Client: The target is an archaeal DUF4258 domain-containing protein: MGIYSTKPIQRVSPQEFQDLIKGKNVVISPHAIWHLSNQQRKVFNVEELISMVKRETPRKVYLQENERYAAYYRKSDGYRKLIIEIKDNKTIVVTFVDMSEIPKLNL

The starting minibinder is: NLEDLPDDGAILVDVMEFHFDGSQYNVFFYRTKEGILLAVVRNYHEVVFVFIAKSKEDIIREFRKNLPGIPDELIDYMIEIFERLQ

The predicted pose of the binder on its target:
Amino acid sequence: MGIYSTKPIQRVSPQEFQDLIKGKNVVISPHAIWHLSNQQRKVFNVEELISMVKRETPRKVYLQENERYAAYYRKSDGYRKLIIEIKDNKTIVVTFVDMSEIPKLNL
Amino acid sequence: NLEDLPDDGAILVDVMEFHFDGSQYNVFFYRTKEGILLAVVRNYHEVVFVFIAKSKEDIIREFRKNLPGIPDELIDYMIEIFERLQ
Repeated sequence: MGIYSTKPIQRVSPQEFQDLIKGKNVVISPHAIWHLSNQQRKVFNVEELISMVKRETPRKVYLQENERYAAYYRKSDGYRKLIIEIKDNKTIVVTFVDMSEIPKLNL
Repeated sequence: NLEDLPDDGAILVDVMEFHFDGSQYNVFFYRTKEGILLAVVRNYHEVVFVFIAKSKEDIIREFRKNLPGIPDELIDYMIEIFERLQ
């Protein structure tokens, strides 16, 4: 059992996820910004990312093997996948990536 | 290595994290302007290896070569990600 990864292991309802993060401060990890390409950095807006977590309900949420969450939020053209850690009364956005579709998972 | 980031025009299209042999690794998948899928593997912030992922065989070969003993389950998950990016 030495394997801890971002592999999704369990489906979490969007409402259950919203309850988990309710009232917690949303923080963007420096890690999330560090790995963006130059093109992505040019259009990145930290307040938009925070607002997405605070105001929007994700379309799908998965618990990952490393006990973080993959939460997929709808965008005008596709989805934004956020990797979220809930720790010390904070909702921490560890990383994010934009994609056209939510993966079909048999969970 | 790519000096921590790929060239202008490459876009991060997925990320995976795993723990192996006492260390934490991240795999960053980038799509170049030419449509090439580039995999950048880091331990913390240090790039360990980089390769062009044209096929699942590239993933198997590069991870086994650079991280000997990596569990097949992690390679299989990386292949799942690769296939979704096709």

Consultant: Every structure and outcome here is a prediction, and none rests on a binding measurement.

Client: What does L12->Q + L74->G do to the binder?

Consultant: The pair is predicted to weaken binding. Originally, L12 in the first strand makes a backbone hydrogen bond to target Q40, and L74 in the second helix rests against target I3. The variant has no reliable placement. Lost hydrophobic surface or a glycine-loosened helix could be responsible, but the replacements cannot be judged separately.

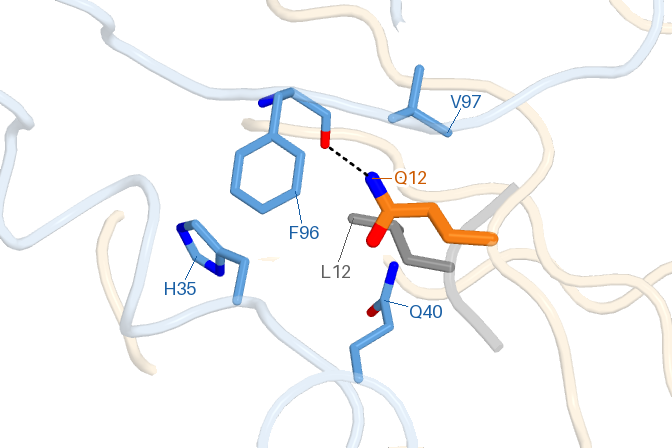
L12->Q near target H35, Q40, F96 and V97, with the old side chain gray, the new one orange and target residues blue. The close-ups each come from a single predicted structure, whose polar contacts are dashed; the text follows the consensus of the predictions, so the two can differ.

Client: What about E17->S, in the first strand?

Consultant: That is predicted to strengthen binding, and it becomes the working design. Serine keeps the backbone hydrogen bonds to target T6 but gives up the salt bridge to target R68. Binder E73 gains contact with target I3, while H19 and Y77 lose some packing. These contacts do not readily explain the gain.

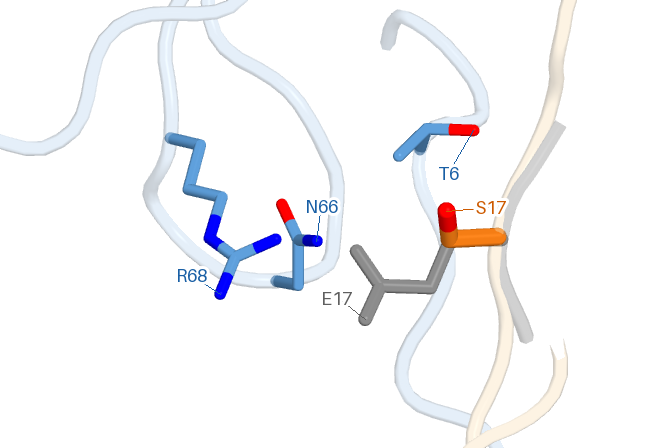
E17->S beside target T6, N66 and R68.

Client: And D14->E, in the same strand?

Consultant: Predicted binding weakens, so D14 stays. Both acids form a salt bridge with target K81, which suggests that the shorter side chain simply fits better.

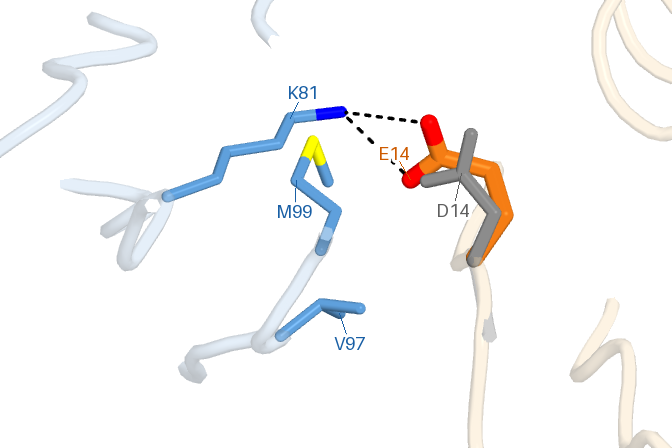
D14->E with target K81, V97 and M99.

Client: How does D4->R + E73->L fare?

Consultant: Predicted binding is essentially unchanged, and neither is kept. Binder loop position 4 has no lasting target contact either way. Leucine loses E73's contact with target I3, while binder Y77 regains target T6.

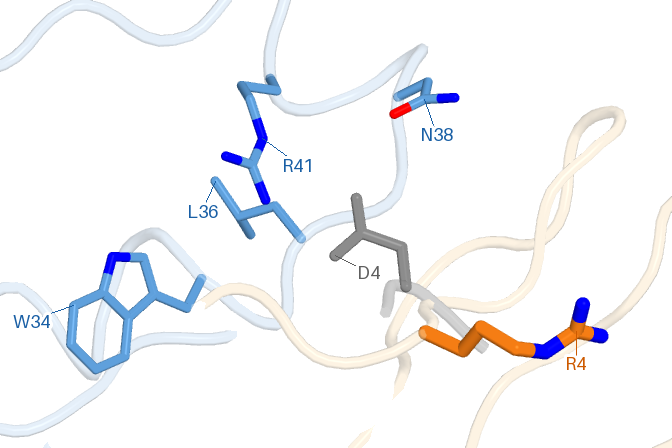
D4->R with target W34, L36, N38 and R41.

Client: What happens with F28->Y, in the second strand?

Consultant: It makes little difference to predicted binding, so F28 remains. Tyrosine still lies against target H35 and adds hydrogen bonds to target H31 and H35. These may only repay the cost of taking its hydroxyl out of water.

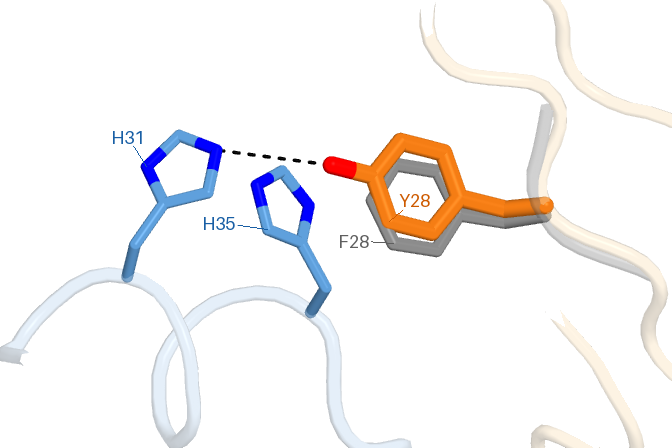
F28->Y beside target H31 and H35.

Client: And S17->F + Q24->E?

Consultant: Together they are predicted to strengthen binding, and both enter the working design. F17 preserves the backbone bonds and lays its ring against target T6 and T95. In the second strand, Q24 has no steady partner, whereas E24 forms a salt bridge with target R68. Binder V15 also reaches target V97. This design alone cannot divide the credit.

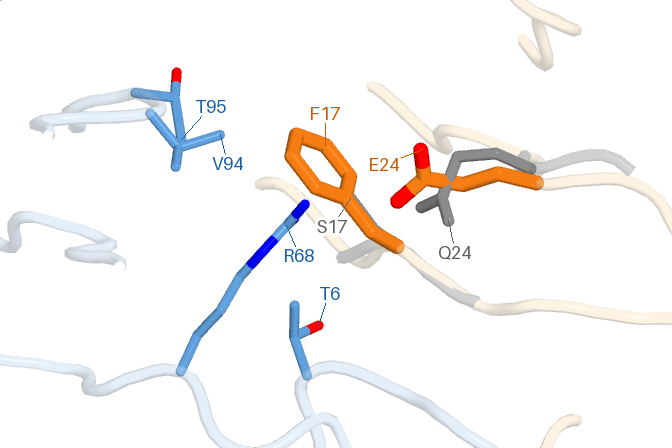
S17->F + Q24->E with target T6, R68, V94 and T95.

Client: What does F17->A do?

Consultant: It leaves predicted binding about level, and F17 stays. Alanine loses the ring's packing but retains the backbone bonds to target T6. The ring therefore seems dispensable here, pointing to E24 as the likelier source of the previous gain.

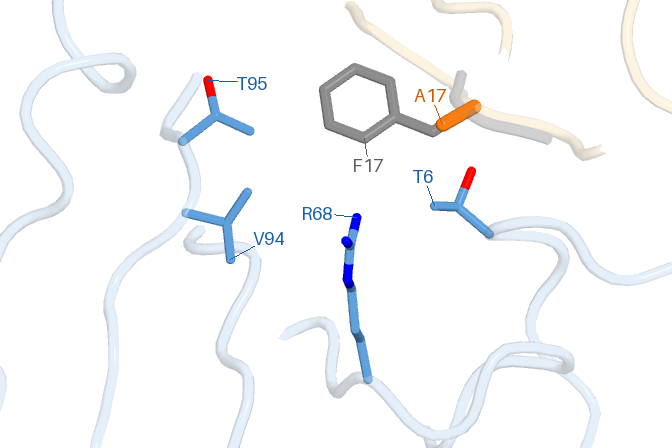
F17->A with target T6, R68, V94 and T95.

Client: How about F17->W + E24->R?

Consultant: This design is predicted to weaken binding greatly and is dropped. No dependable complex emerges to compare with F17's contacts and E24's salt bridge. Arginine could repel target R68, or tryptophan could be too bulky beside target T6.

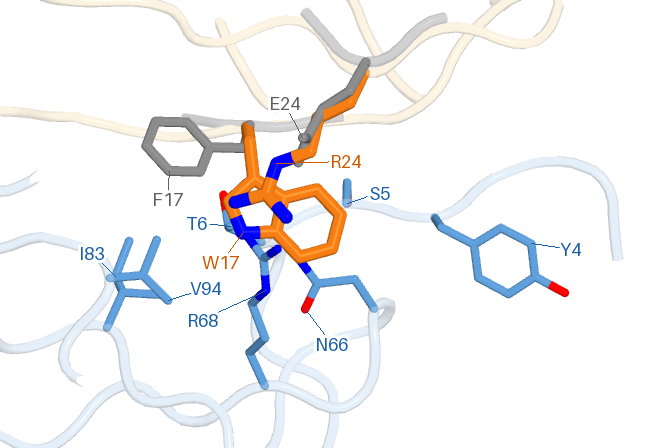
F17->W + E24->R laid onto the earlier design's pose, with target Y4, S5, T6, N66, R68, I83 and V94.

Client: And L2->V?

Consultant: No real change in binding is predicted, so L2 stays. Neither side chain in this binder loop makes steady contact with the target.

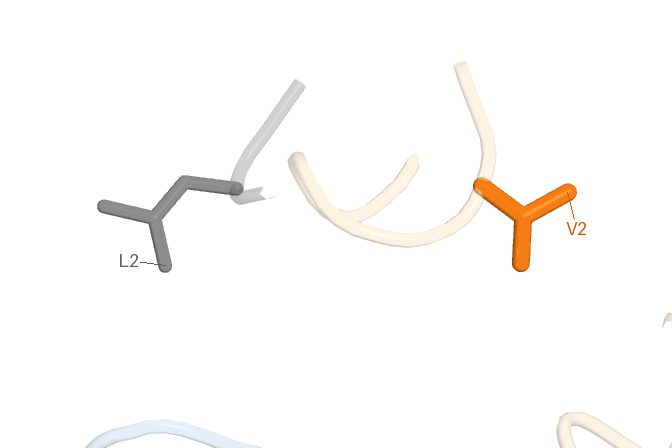
L2->V with the old binder laid onto the new pose and no target residue close enough to draw.

Client: What comes of I11->L + E73->I?

Consultant: A large weakening of binding is predicted, and both are discarded. In the working design, first-strand I11 sits against target Q39 and Q40, and helical E73 only grazes target I3. The variant cannot be placed with confidence. Isoleucine generally suits strands and leucine helices, so either replacement might strain the fold.

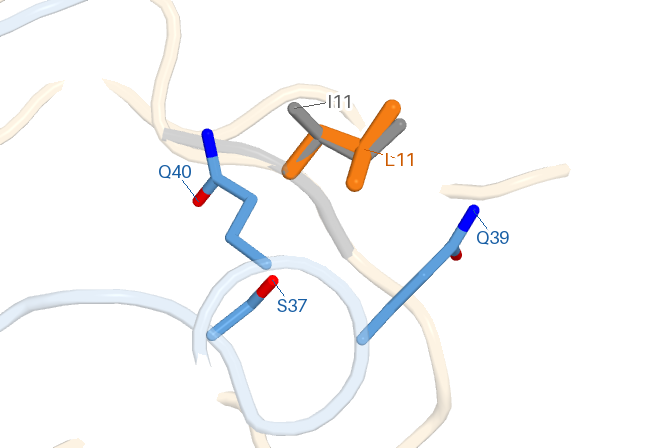
I11->L laid onto the earlier design's pose, with target S37, Q39 and Q40.

Client: What about R84->V, in the second helix?

Consultant: It is predicted to weaken binding sharply, so R84 stays. Both residues touch target P103, and binder Y77 even gains packing and a hydrogen bond at target T6. The contacts leave the loss unexplained, though valine is a poor helix former.

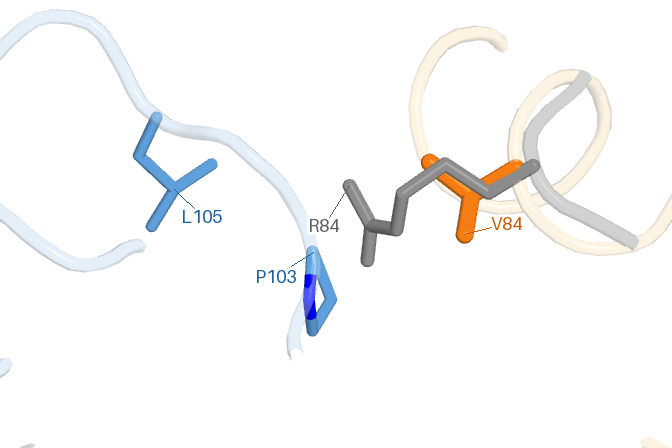
R84->V beside target P103 and L105.

Client: And H19->V, in the first strand?

Consultant: Predicted binding becomes much weaker, and H19 is retained. Valine keeps the backbone bond and packing with target Y4, but binder V15 loses target V97, F17 loses target T95, and E24 loses target R68. Histidine may help position the strand for those contacts.

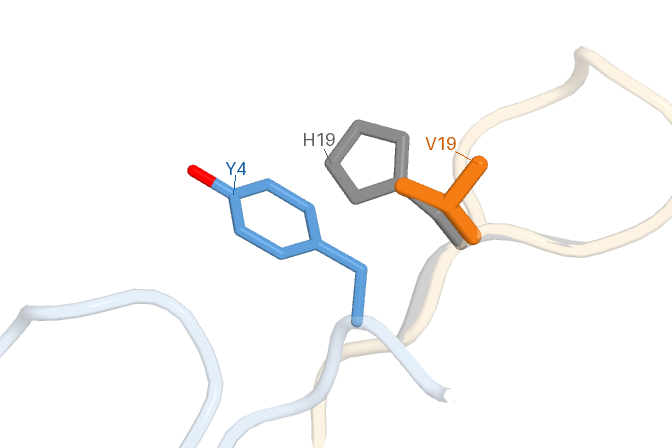
H19->V beside target Y4.

Client: What does N26->F do in the second strand?

Consultant: It is predicted to strengthen binding and joins the working design. Asparagine has no steady target contact, while phenylalanine settles against target W34. Binder F28 and R42 also meet W34, and L12 meets target H35. Meanwhile, binder D8, A10 and I11 lose contacts with target N38, S37 and Q40, respectively. Covering the large tryptophan ring plausibly outweighs those losses.

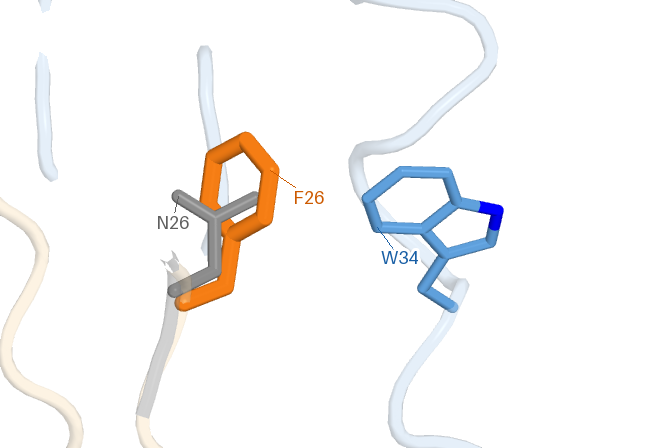
N26->F beside target W34.

Client: What if we apply F17->E?

Consultant: Restoring the original residue is predicted to weaken binding substantially, so F17 stays. Glutamate keeps the contacts with target T6 but loses the ring's packing on target I83 and T95. It also pairs with target R68, while E24's bridge disappears. Since alanine is tolerated earlier, an unfavorable charge here seems a likelier cause than the missing ring.

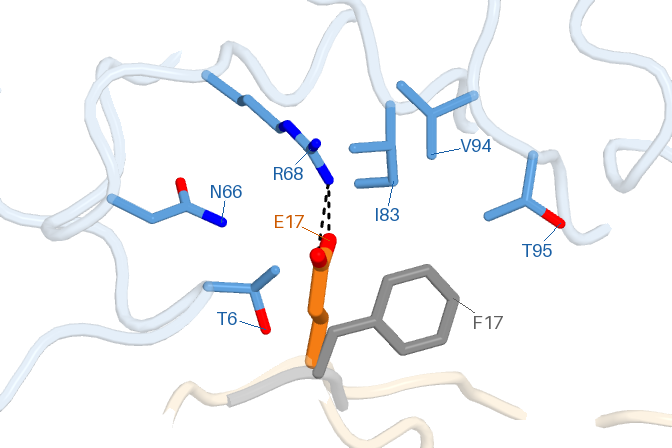
F17->E with target T6, N66, R68, I83, V94 and T95.

Client: And F28->L?

Consultant: Much weaker binding is predicted, and leucine is not kept. F28 touches both target W34 and H35, whereas leucine reaches only H35. Binder Y44 loses W34 too. Gains for binder V15 and F17 at target T95 and V94 apparently cannot make up for the disrupted aromatic cluster.

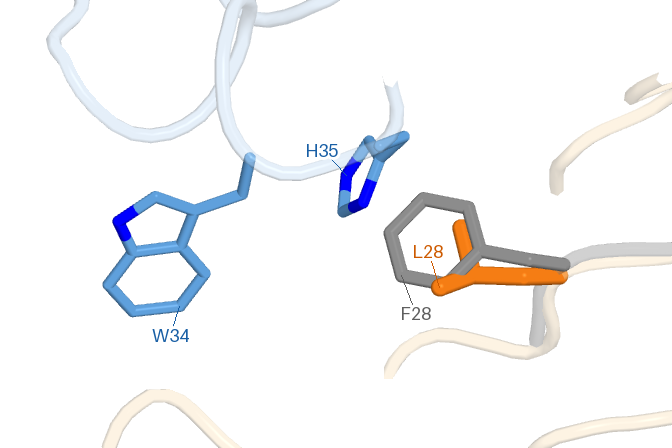
F28->L beside target W34 and H35.

Client: How does D14->L fare?

Consultant: It is predicted to weaken binding severely, so D14 remains. Leucine cannot form the salt bridge with target K81, and no trustworthy arrangement emerges. Taken with the glutamate result, this suggests that both charge and length matter.

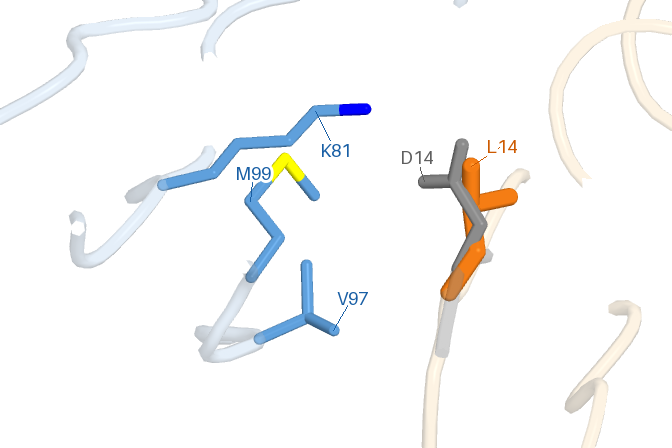
D14->L laid onto the earlier design's pose, with target K81, V97 and M99.

Client: What about F28->V?

Consultant: Predicted binding weakens, so F28 stays. Like leucine, valine holds target H35 but loses target W34, and new contacts from binder V15, F17 and Y77 do not appear to compensate. With tyrosine tolerated earlier, the position seems to prefer a ring.

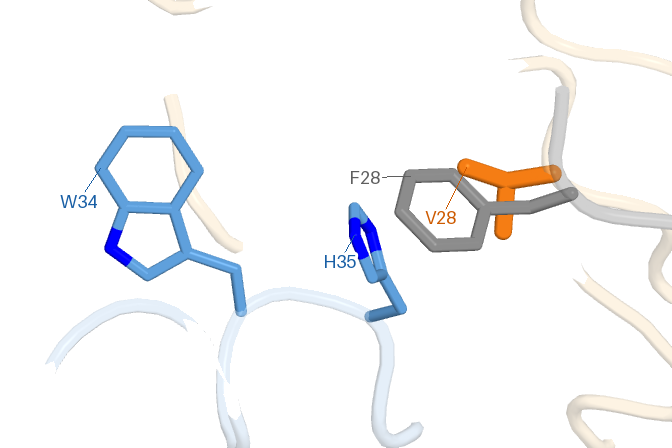
F28->V beside target W34 and H35.

Client: Which design is best overall?

Consultant: The one carrying E17->F + Q24->E + N26->F, which has a confidently modelled interface and is predicted to bind far more strongly than the starting binder: NLEDLPDDGAILVDVMFFHFDGSEYFVFFYRTKEGILLAVVRNYHEVVFVFIAKSKEDIIREFRKNLPGIPDELIDYMIEIFERLQ

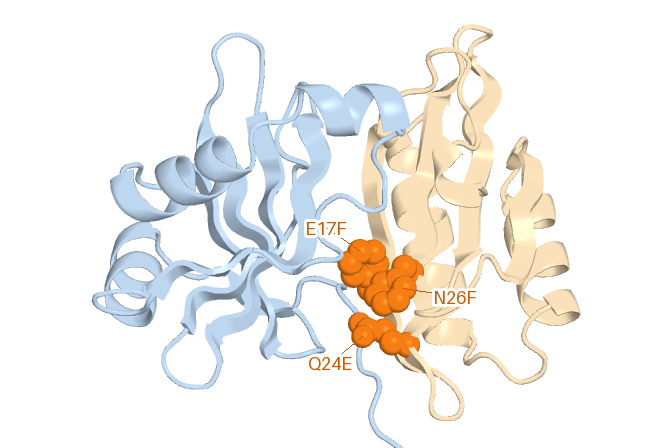
The final complex, with the target pale blue, the binder pale orange and side chains that differ from the start as orange spheres.

Client: What does this target want from a binder?

Consultant: The predictions favor a strand whose positions 17 and 19 pair through the backbone with target T6 and Y4. Histidine is preferred to valine at 19, and position 17 accepts phenylalanine or alanine but disfavors glutamate. They also favor aspartate at 14 facing target K81 and, less certainly, glutamate at 24 facing target R68.

Around target W34 and H35, they favor aromatic side chains at 26 and 28, supported by binder L12, Y30, R42 and Y44. Binder P71 and L74 cover target I3, Y77 meets target K7 and P8, and R84 meets target P103. The predictions argue against lengthening or neutralizing D14, putting leucine or valine at 28, and replacing R84 with valine.